Shaping a nanobody against a NifB/NifX family protein

How can a binder cover greasy side chains without leaving their polar neighbours short of partners? That is the problem posed by this site on a NifB/NifX family molybdenum-iron cluster-binding protein from an uncultured Cohaesibacter species, where leucine and phenylalanine lie among aspartates and exposed backbone. Every structure and binding outcome here is computed, not measured.

The target sequence is: MKIAISTTGNDLSAPVEPKFGRTPYFLIFDTETNTFELIENTMREATGGAGIKAAETIVKRKAQCVITGDCGPKALHALKRSGIKILSAKDVLVSEAIDLCHSNALIEL

The starting nanobody is: DVQLVESGGGLVQPGGSLRLSCAASESIVRTNDMAWYRQGPGEQRELVAVIKVNGIQMYADSVKGRFTISRDNAKNMVYLLMSNLRPEDTAVYYCNRLGKDPWGQGTQVTVSS

Predicted starting complex, target first:
């Protein structure tokens, strides 16, 4: 399963980004291979629809789950319509969010 | 005070192998997620591999299948076995407690024909 995590930095020690659409990066973690890849959110500076465009990026990368601090209503609707689960993780590092996800400790939005 | 000393770097031809070692001054390897990072010329430091306290290993997609992180808790050592090396693997390699201070001096790996 591929999990997309909104983050402010380029490694697992970076914090989870509180705002989905404006996050500088998504970290794509593959739970089957235990591999990670960092991707830049090139649409974070869009004058409108940044959340929708970020959601399109996640769909294109075939992630089945998103971990973020929060998610605006339009982006949330777009992700849910695409069958993507959205989990909230606040005030934690990416590495901690992955651990919490494995233990089913994250709240679904 | 925690000290981390990396060693085992050197000059190697493409396709070659190296084994990096990291000695910790205290009994921190058993109780911390440990990682290898690398920093190439003019680049930001990037995470390469993690070994979690529970033994799960995680890798950057770019090194999966070529690099293996391991540890010896009794000796407070972390290792990175690198095989099938490529010129893009050229960097200073650091071991670290997943992004926490302090950092060691690192060990240089140069892959060149």
């Amino acid at each position: 399963m591929k999990i997309a995590i909104s983050t402010t930095g380029n490694d697992l020690s970076a914090p989870v980004e509180p705002k989905f659409g404006r996050t500088p990066y998504f970290l794509i973690f593959d739970t089957e291979t235990n591999t990670f890849e960092l991707i830049e959110n090139t649409m974070r500076e869009a004058t409108g629809g940044a959340g929708i465009k970020a959601a399109e990026t996640i769909v294109k990368r075939k992630a089945q789950c998103v971990i973020t601090g929060d998610c605006g209503p339009k982006a949330l609707h777009a992700l849910k319509r695409s069958g993507i689960k959205i989990l909230s993780a606040k005030d934690v590092l990416v590495s901690e969010a992955i651990d919490l996800c494995h233990s089913n400790a994250l709240i679904e939005l | 005070d925690v000290q981390l000393v990396e060693s085992g770097g050197g000059l190697v031809q493409p396709g070659g192998s190296l084994r990096l070692s990291c000695a910790a001054s205290e009994s921190i390897v058993r109780t911390n997620d440990m990682a290898w990072y690398r920093q190439g010329p003019g680049e930001q430091r990037e995470l390469v591999a993690v070994i979690k306290v529970n033994g799960i290993q995680m890798y950057a997609d770019s090194v999966k299948g070529r690099f293996t992180i391991s540890r010896d808790n009794a000796k407070n050592m972390v290792y990175l076995l690198m095989s099938n090396l490529r010129p893009e693997d050229t960097a200073v390699y650091y071991c670290n407690r997943l992004g926490k201070d302090p950092w060691g001096q690192g060990t240089q790996v140069t892959v060149s024909s």

Residues are numbered sequentially along each chain, not by an antibody scheme. Each step makes one swap in the incumbent, the best design so far.

What happens with Y59->L in the binder's CDR2? Y59 forms backbone-to-backbone hydrogen bonds with the target's strand residues N34 and F36. The swap is predicted to be tolerated, with no real gain, and the incumbent stays. Leucine keeps both bonds, which need no particular side chain.

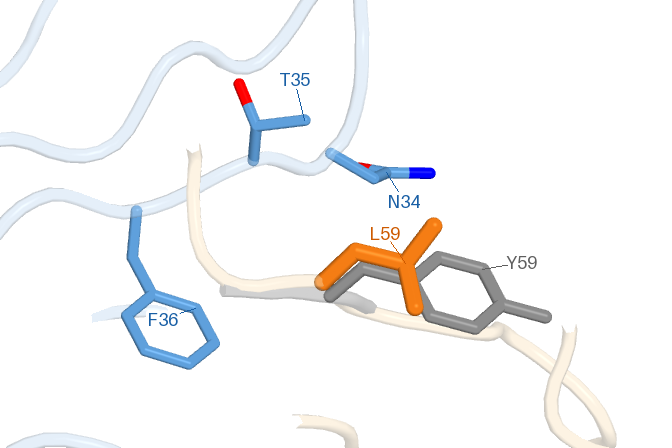
Y59->L beside target N34, T35 and F36, with the old side chain gray, the new one orange and the target blue. In every panel, a dashed line is a polar contact in that particular model; some don't hold up in repeat predictions, and the text doesn't count them.

How does Y59->I fare, replacing the same strand-pairing tyrosine? It gives a better predicted binder and becomes the incumbent. The backbone bonds persist, binder V50 and M58 now pack against target L12, and binder Y37 hydrogen-bonds to target D11. Isoleucine may help indirectly, by settling the strand and its neighbours.

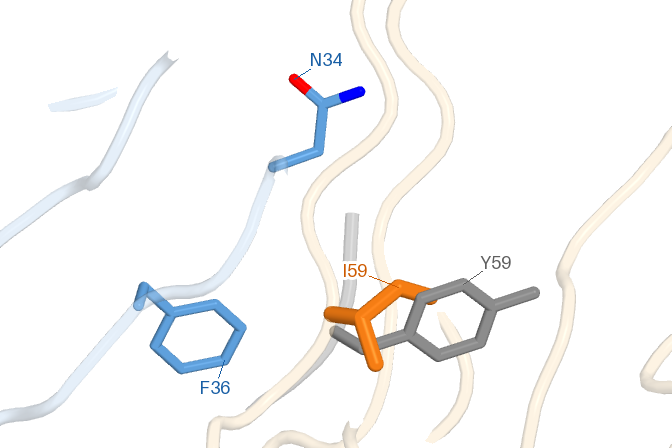
Y59->I with target N34 and F36.

What about L98->T in CDR3? Binder L98 rests against target L12 and makes a backbone hydrogen bond to target S13. The swap is predicted to be advantageous and is carried forward. Threonine keeps the bond but gives up the packing, so a small polar residue may simply suit this loop better.

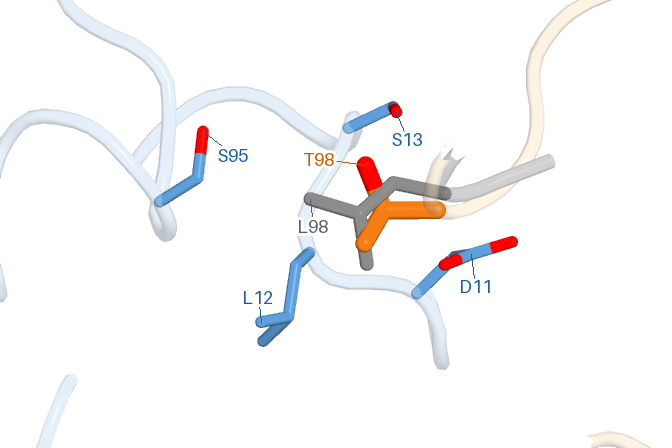
L98->T with target D11, L12, S13 and S95.

What does K52->L do in CDR2? Binder K52 meets the target's helix, forming a salt bridge with D99, hydrogen-bonding to the S95 backbone and lying against I98. The result is a poorer predicted binder. Leucine only grazes target I98 and D99, and the missing charged tip probably explains the decline.

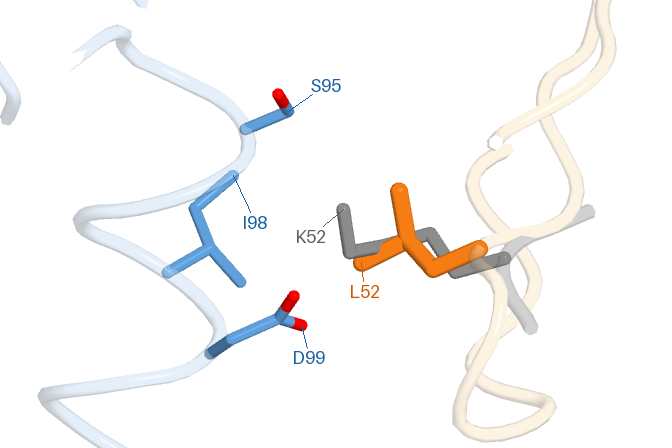
K52->L with target S95, I98 and D99.

And K52->Y, replacing that same salt-bridging lysine? This is predicted to be severely damaging. No reliable binding arrangement emerges, so there are no new contacts to interpret. Tyrosine also lacks the charge, and its rigid ring may fit badly where a flexible chain lay.

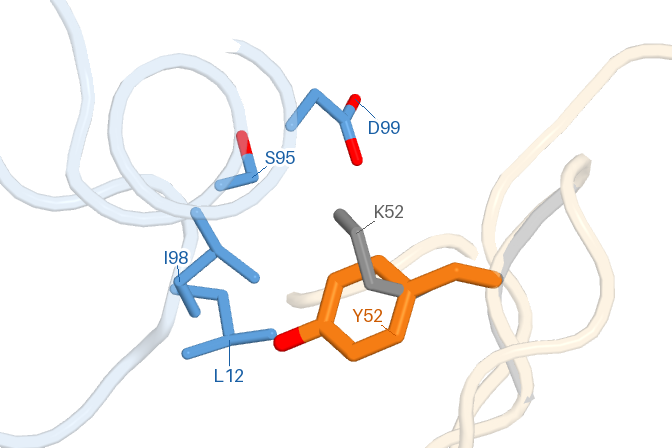
K52->Y laid onto the earlier design's pose, with target L12, S95, I98 and D99.

Where does G99->Y in CDR3 lead? Binder G99 only brushes target D11 and S13. The variant is a poorer predicted binder and is dropped. Tyrosine does pack against target S13 and L93, but the added contact may not repay the loss of glycine's backbone freedom.

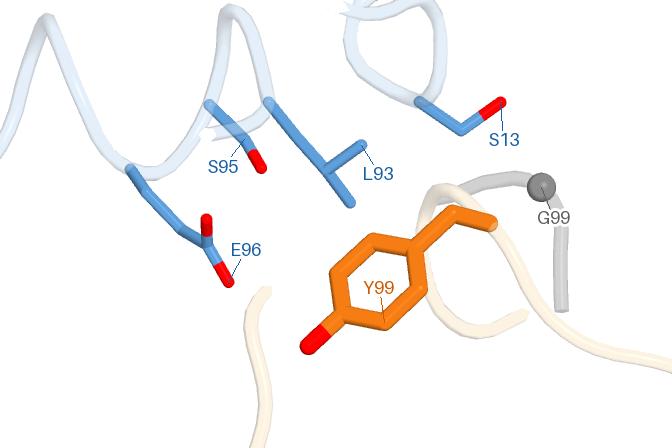
G99->Y with the old binder laid onto the new pose, showing target S13, L93, S95 and E96.

How does I59->L compare? Binder I59 pairs through its backbone with target N34 and F36. The swap is predicted to be damaging, in line with the earlier comparisons against tyrosine. The pairing survives, but binder K52 loses its packing on target I98 amid other shifts, suggesting that side-chain shape here affects how the binder sits.

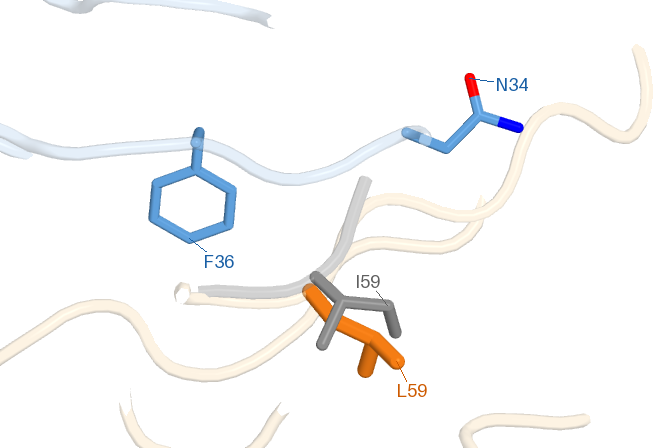
I59->L with target N34 and F36.

What follows from N54->T in CDR2? Binder N54 hydrogen-bonds to target D99. Threonine makes for a poorer predicted binder. It holds no lasting contact with the target, probably because its shorter side chain cannot reach the carboxylate as asparagine's amide does.

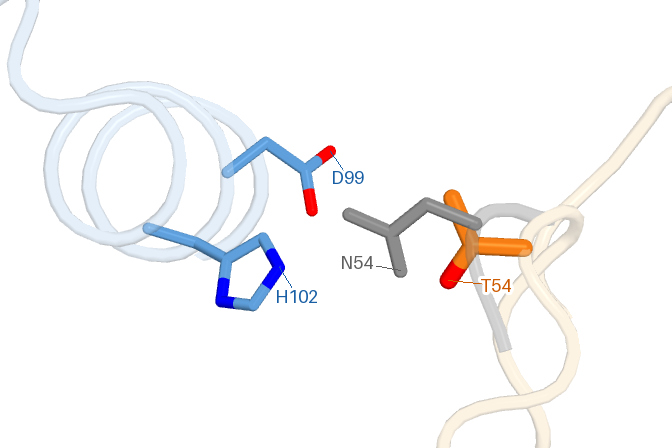
N54->T with target D99 and H102.

What of I59->V, which trims a carbon from the binder residue paired with target N34 and F36? This is predicted to be damaging, so isoleucine stays. The backbone bonds remain, but binder K52 and I56 lose their packing on target I98 and F29, respectively. Valine shares isoleucine's beta branch, so size apparently matters as well.

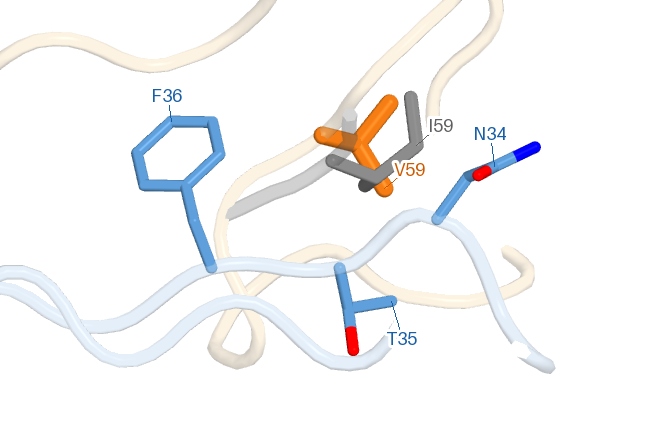
I59->V with target N34, T35 and F36.

What is the effect of V50->I in CDR2? Binder V50 sits against target L12. The variant is a far poorer predicted binder. Isoleucine touches both L12 and F36 on the target, while binder I56 loses target F29. The extra carbon may wedge the surfaces apart.

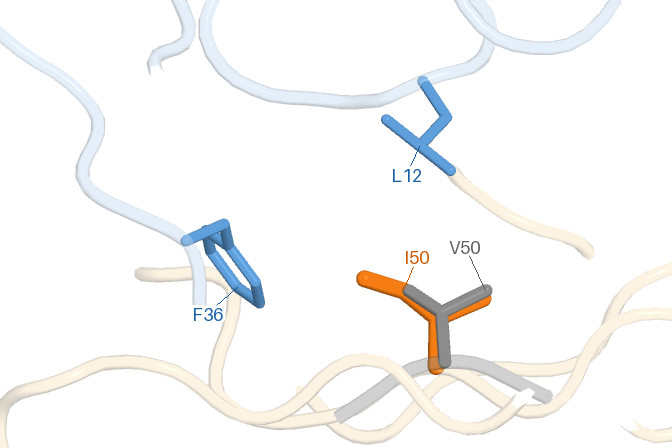
V50->I with target L12 and F36.

How does Q57->F in CDR2 turn out? Binder Q57 makes only glancing contact with target F29 and N34. The swap yields a far better predicted binder, the new incumbent. The ring packs against target N34, binder Y37 moves from target D11 to N10, and binder R45 gains a backbone hydrogen bond with N10. A hydrophobic side chain may seat this strand better.

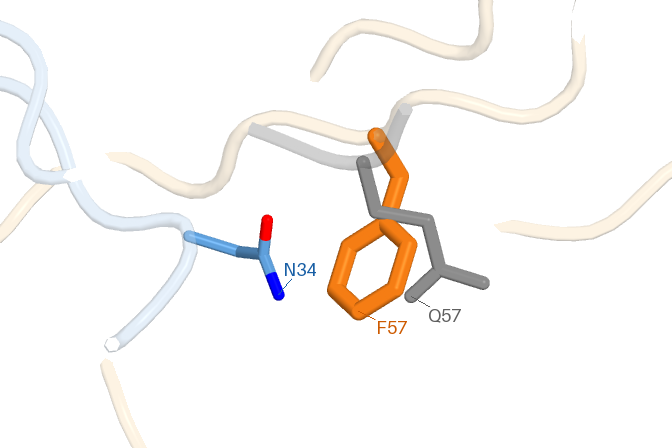
Q57->F with target N34.

What comes of G99->S? The binder's glycine still scarcely meets target D11 and S13. Serine is predicted to be damaging. It hydrogen-bonds to target D11, but binder Y37 and R45 let go of target N10. With small and large replacements both faring worse, glycine's flexibility looks useful.

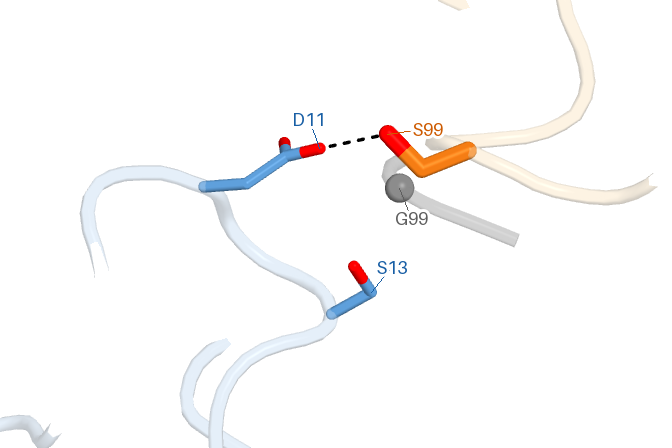
G99->S with target D11 and S13.

How does F57->I play out? Binder F57 lies against target N34. The swap is predicted to be tolerated, roughly a tie, and phenylalanine stays. Isoleucine only skims target F29 and N34, so the ring's packing alone is unlikely to explain the gain over glutamine. Hydrophobic character or strand preference might.

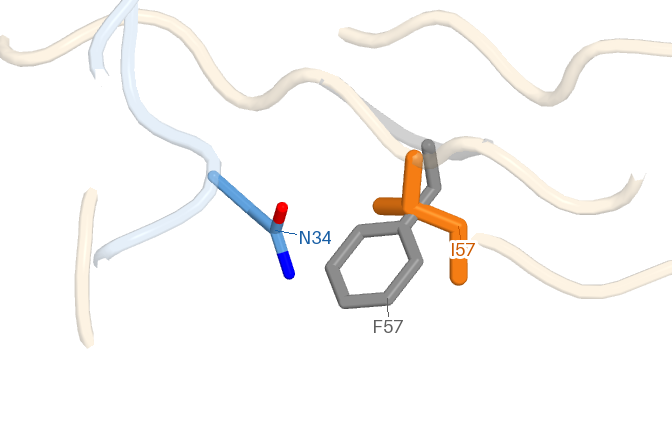
F57->I with target N34.

And M58->I in CDR2? Binder M58 nestles among target F29, F36 and I98. The outcome is a far poorer predicted binder, and no trustworthy model of the complex results. Methionine's long, pliable chain probably enters this hydrophobic patch in a way that branched isoleucine cannot.

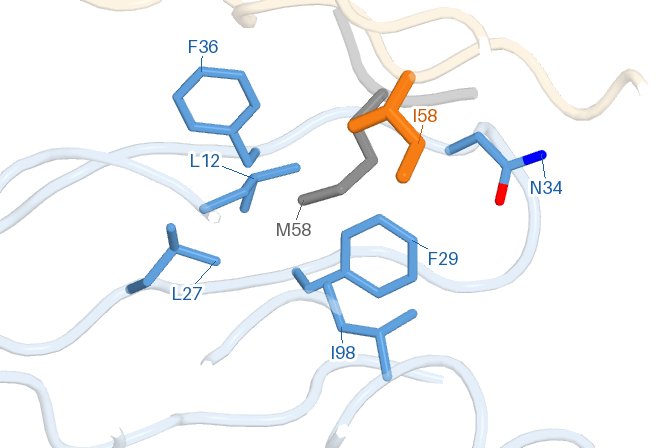
M58->I with target L12, L27, F29, N34, F36 and I98.

What does V50->L bring? In the present incumbent, binder V50 is only lightly in contact with target L12. The swap is predicted to be severely damaging. Leucine does pack on L12, but as with isoleucine, there seems to be too little room for anything larger than valine.

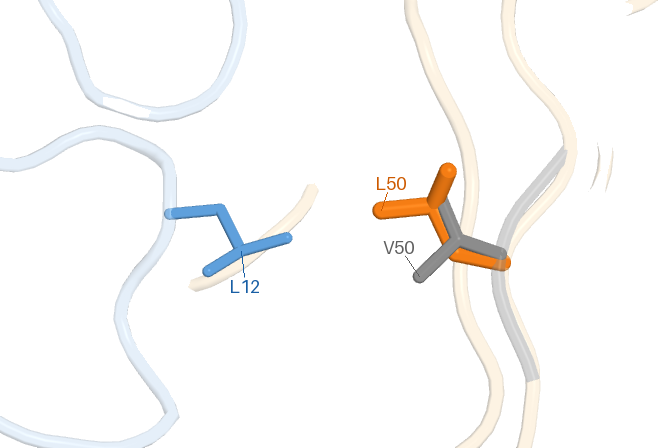
V50->L with target L12.

What happens under N54->D? Binder N54 still hydrogen-bonds to target D99. Aspartate gives a far poorer predicted binder, with no dependable arrangement on the target. It is nearly the same shape as asparagine, but it likely replaces a hydrogen-bond donor with a charge that repels D99.

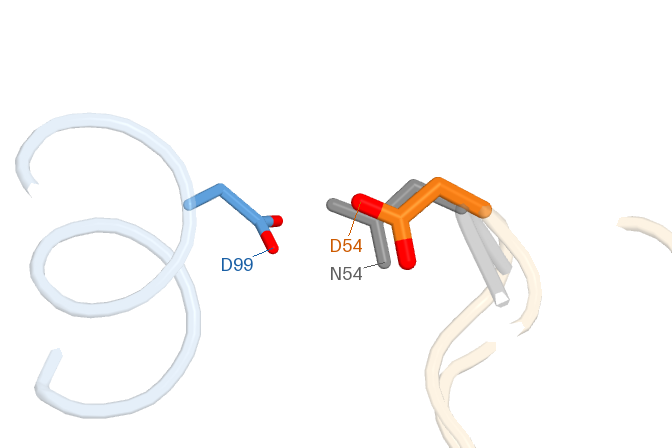
N54->D laid onto the earlier design's pose, with target D99.

How does T98->L fare in this setting? Binder T98 now bonds backbone to backbone with target L12 and S13, and makes further hydrogen bonds to S13. Restoring leucine is predicted to be damaging. It packs on target L12, but those bonds vanish, as do the contacts of binder Y37 and R45 with target N10. This loop appears to reward hydrogen bonding over hydrophobic bulk.

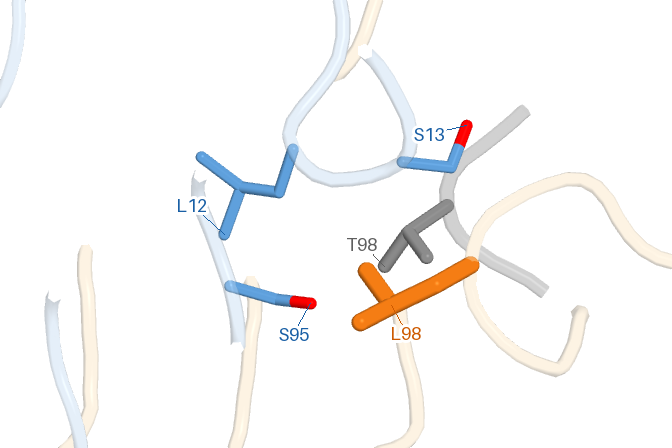
T98->L with target L12, S13 and S95.

The best design overall carries Y59->I, L98->T and Q57->F. It is a far better predicted binder than the starting nanobody, and its interface is modelled with confidence.

Its sequence is: DVQLVESGGGLVQPGGSLRLSCAASESIVRTNDMAWYRQGPGEQRELVAVIKVNGIFMIADSVKGRFTISRDNAKNMVYLLMSNLRPEDTAVYYCNRTGKDPWGQGTQVTVSS

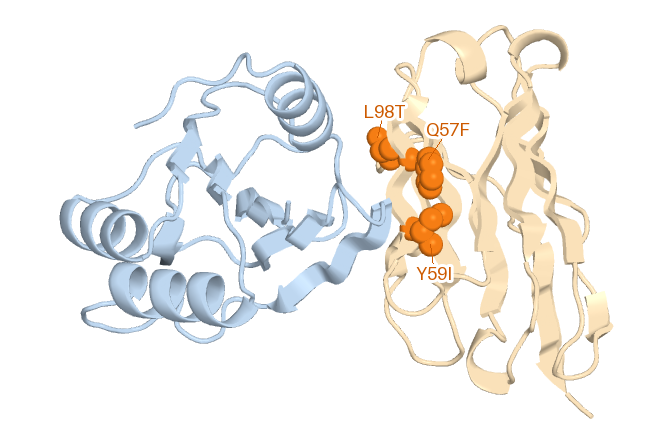
The whole final complex, with the target pale blue, the binder pale orange and the side chains that differ from the start as orange spheres.

So what does this target want from a binder? Along the target strand at N34 and F36, the predictions favor backbone pairing through binder positions 59 and 61, with isoleucine at 59 and a hydrophobic residue, phenylalanine or isoleucine, at 57. They favor flexible M58 in the patch formed by target F29, F36 and I98, and small V50 beside target L12. At target D99 they favor the positive charge of binder K52 and the neutral amide of binder N54. Against the target loop from N10 to S13, they favor hydrogen-bonding threonine at binder position 98, followed by glycine at 99.

The predictions argue against enlarging binder V50, branching at 58, removing the charge at 52, placing an acid at 54 or adding a side chain at 99. Several swaps add a contact yet give poorer predicted binders, so a new contact is best judged alongside what it displaces.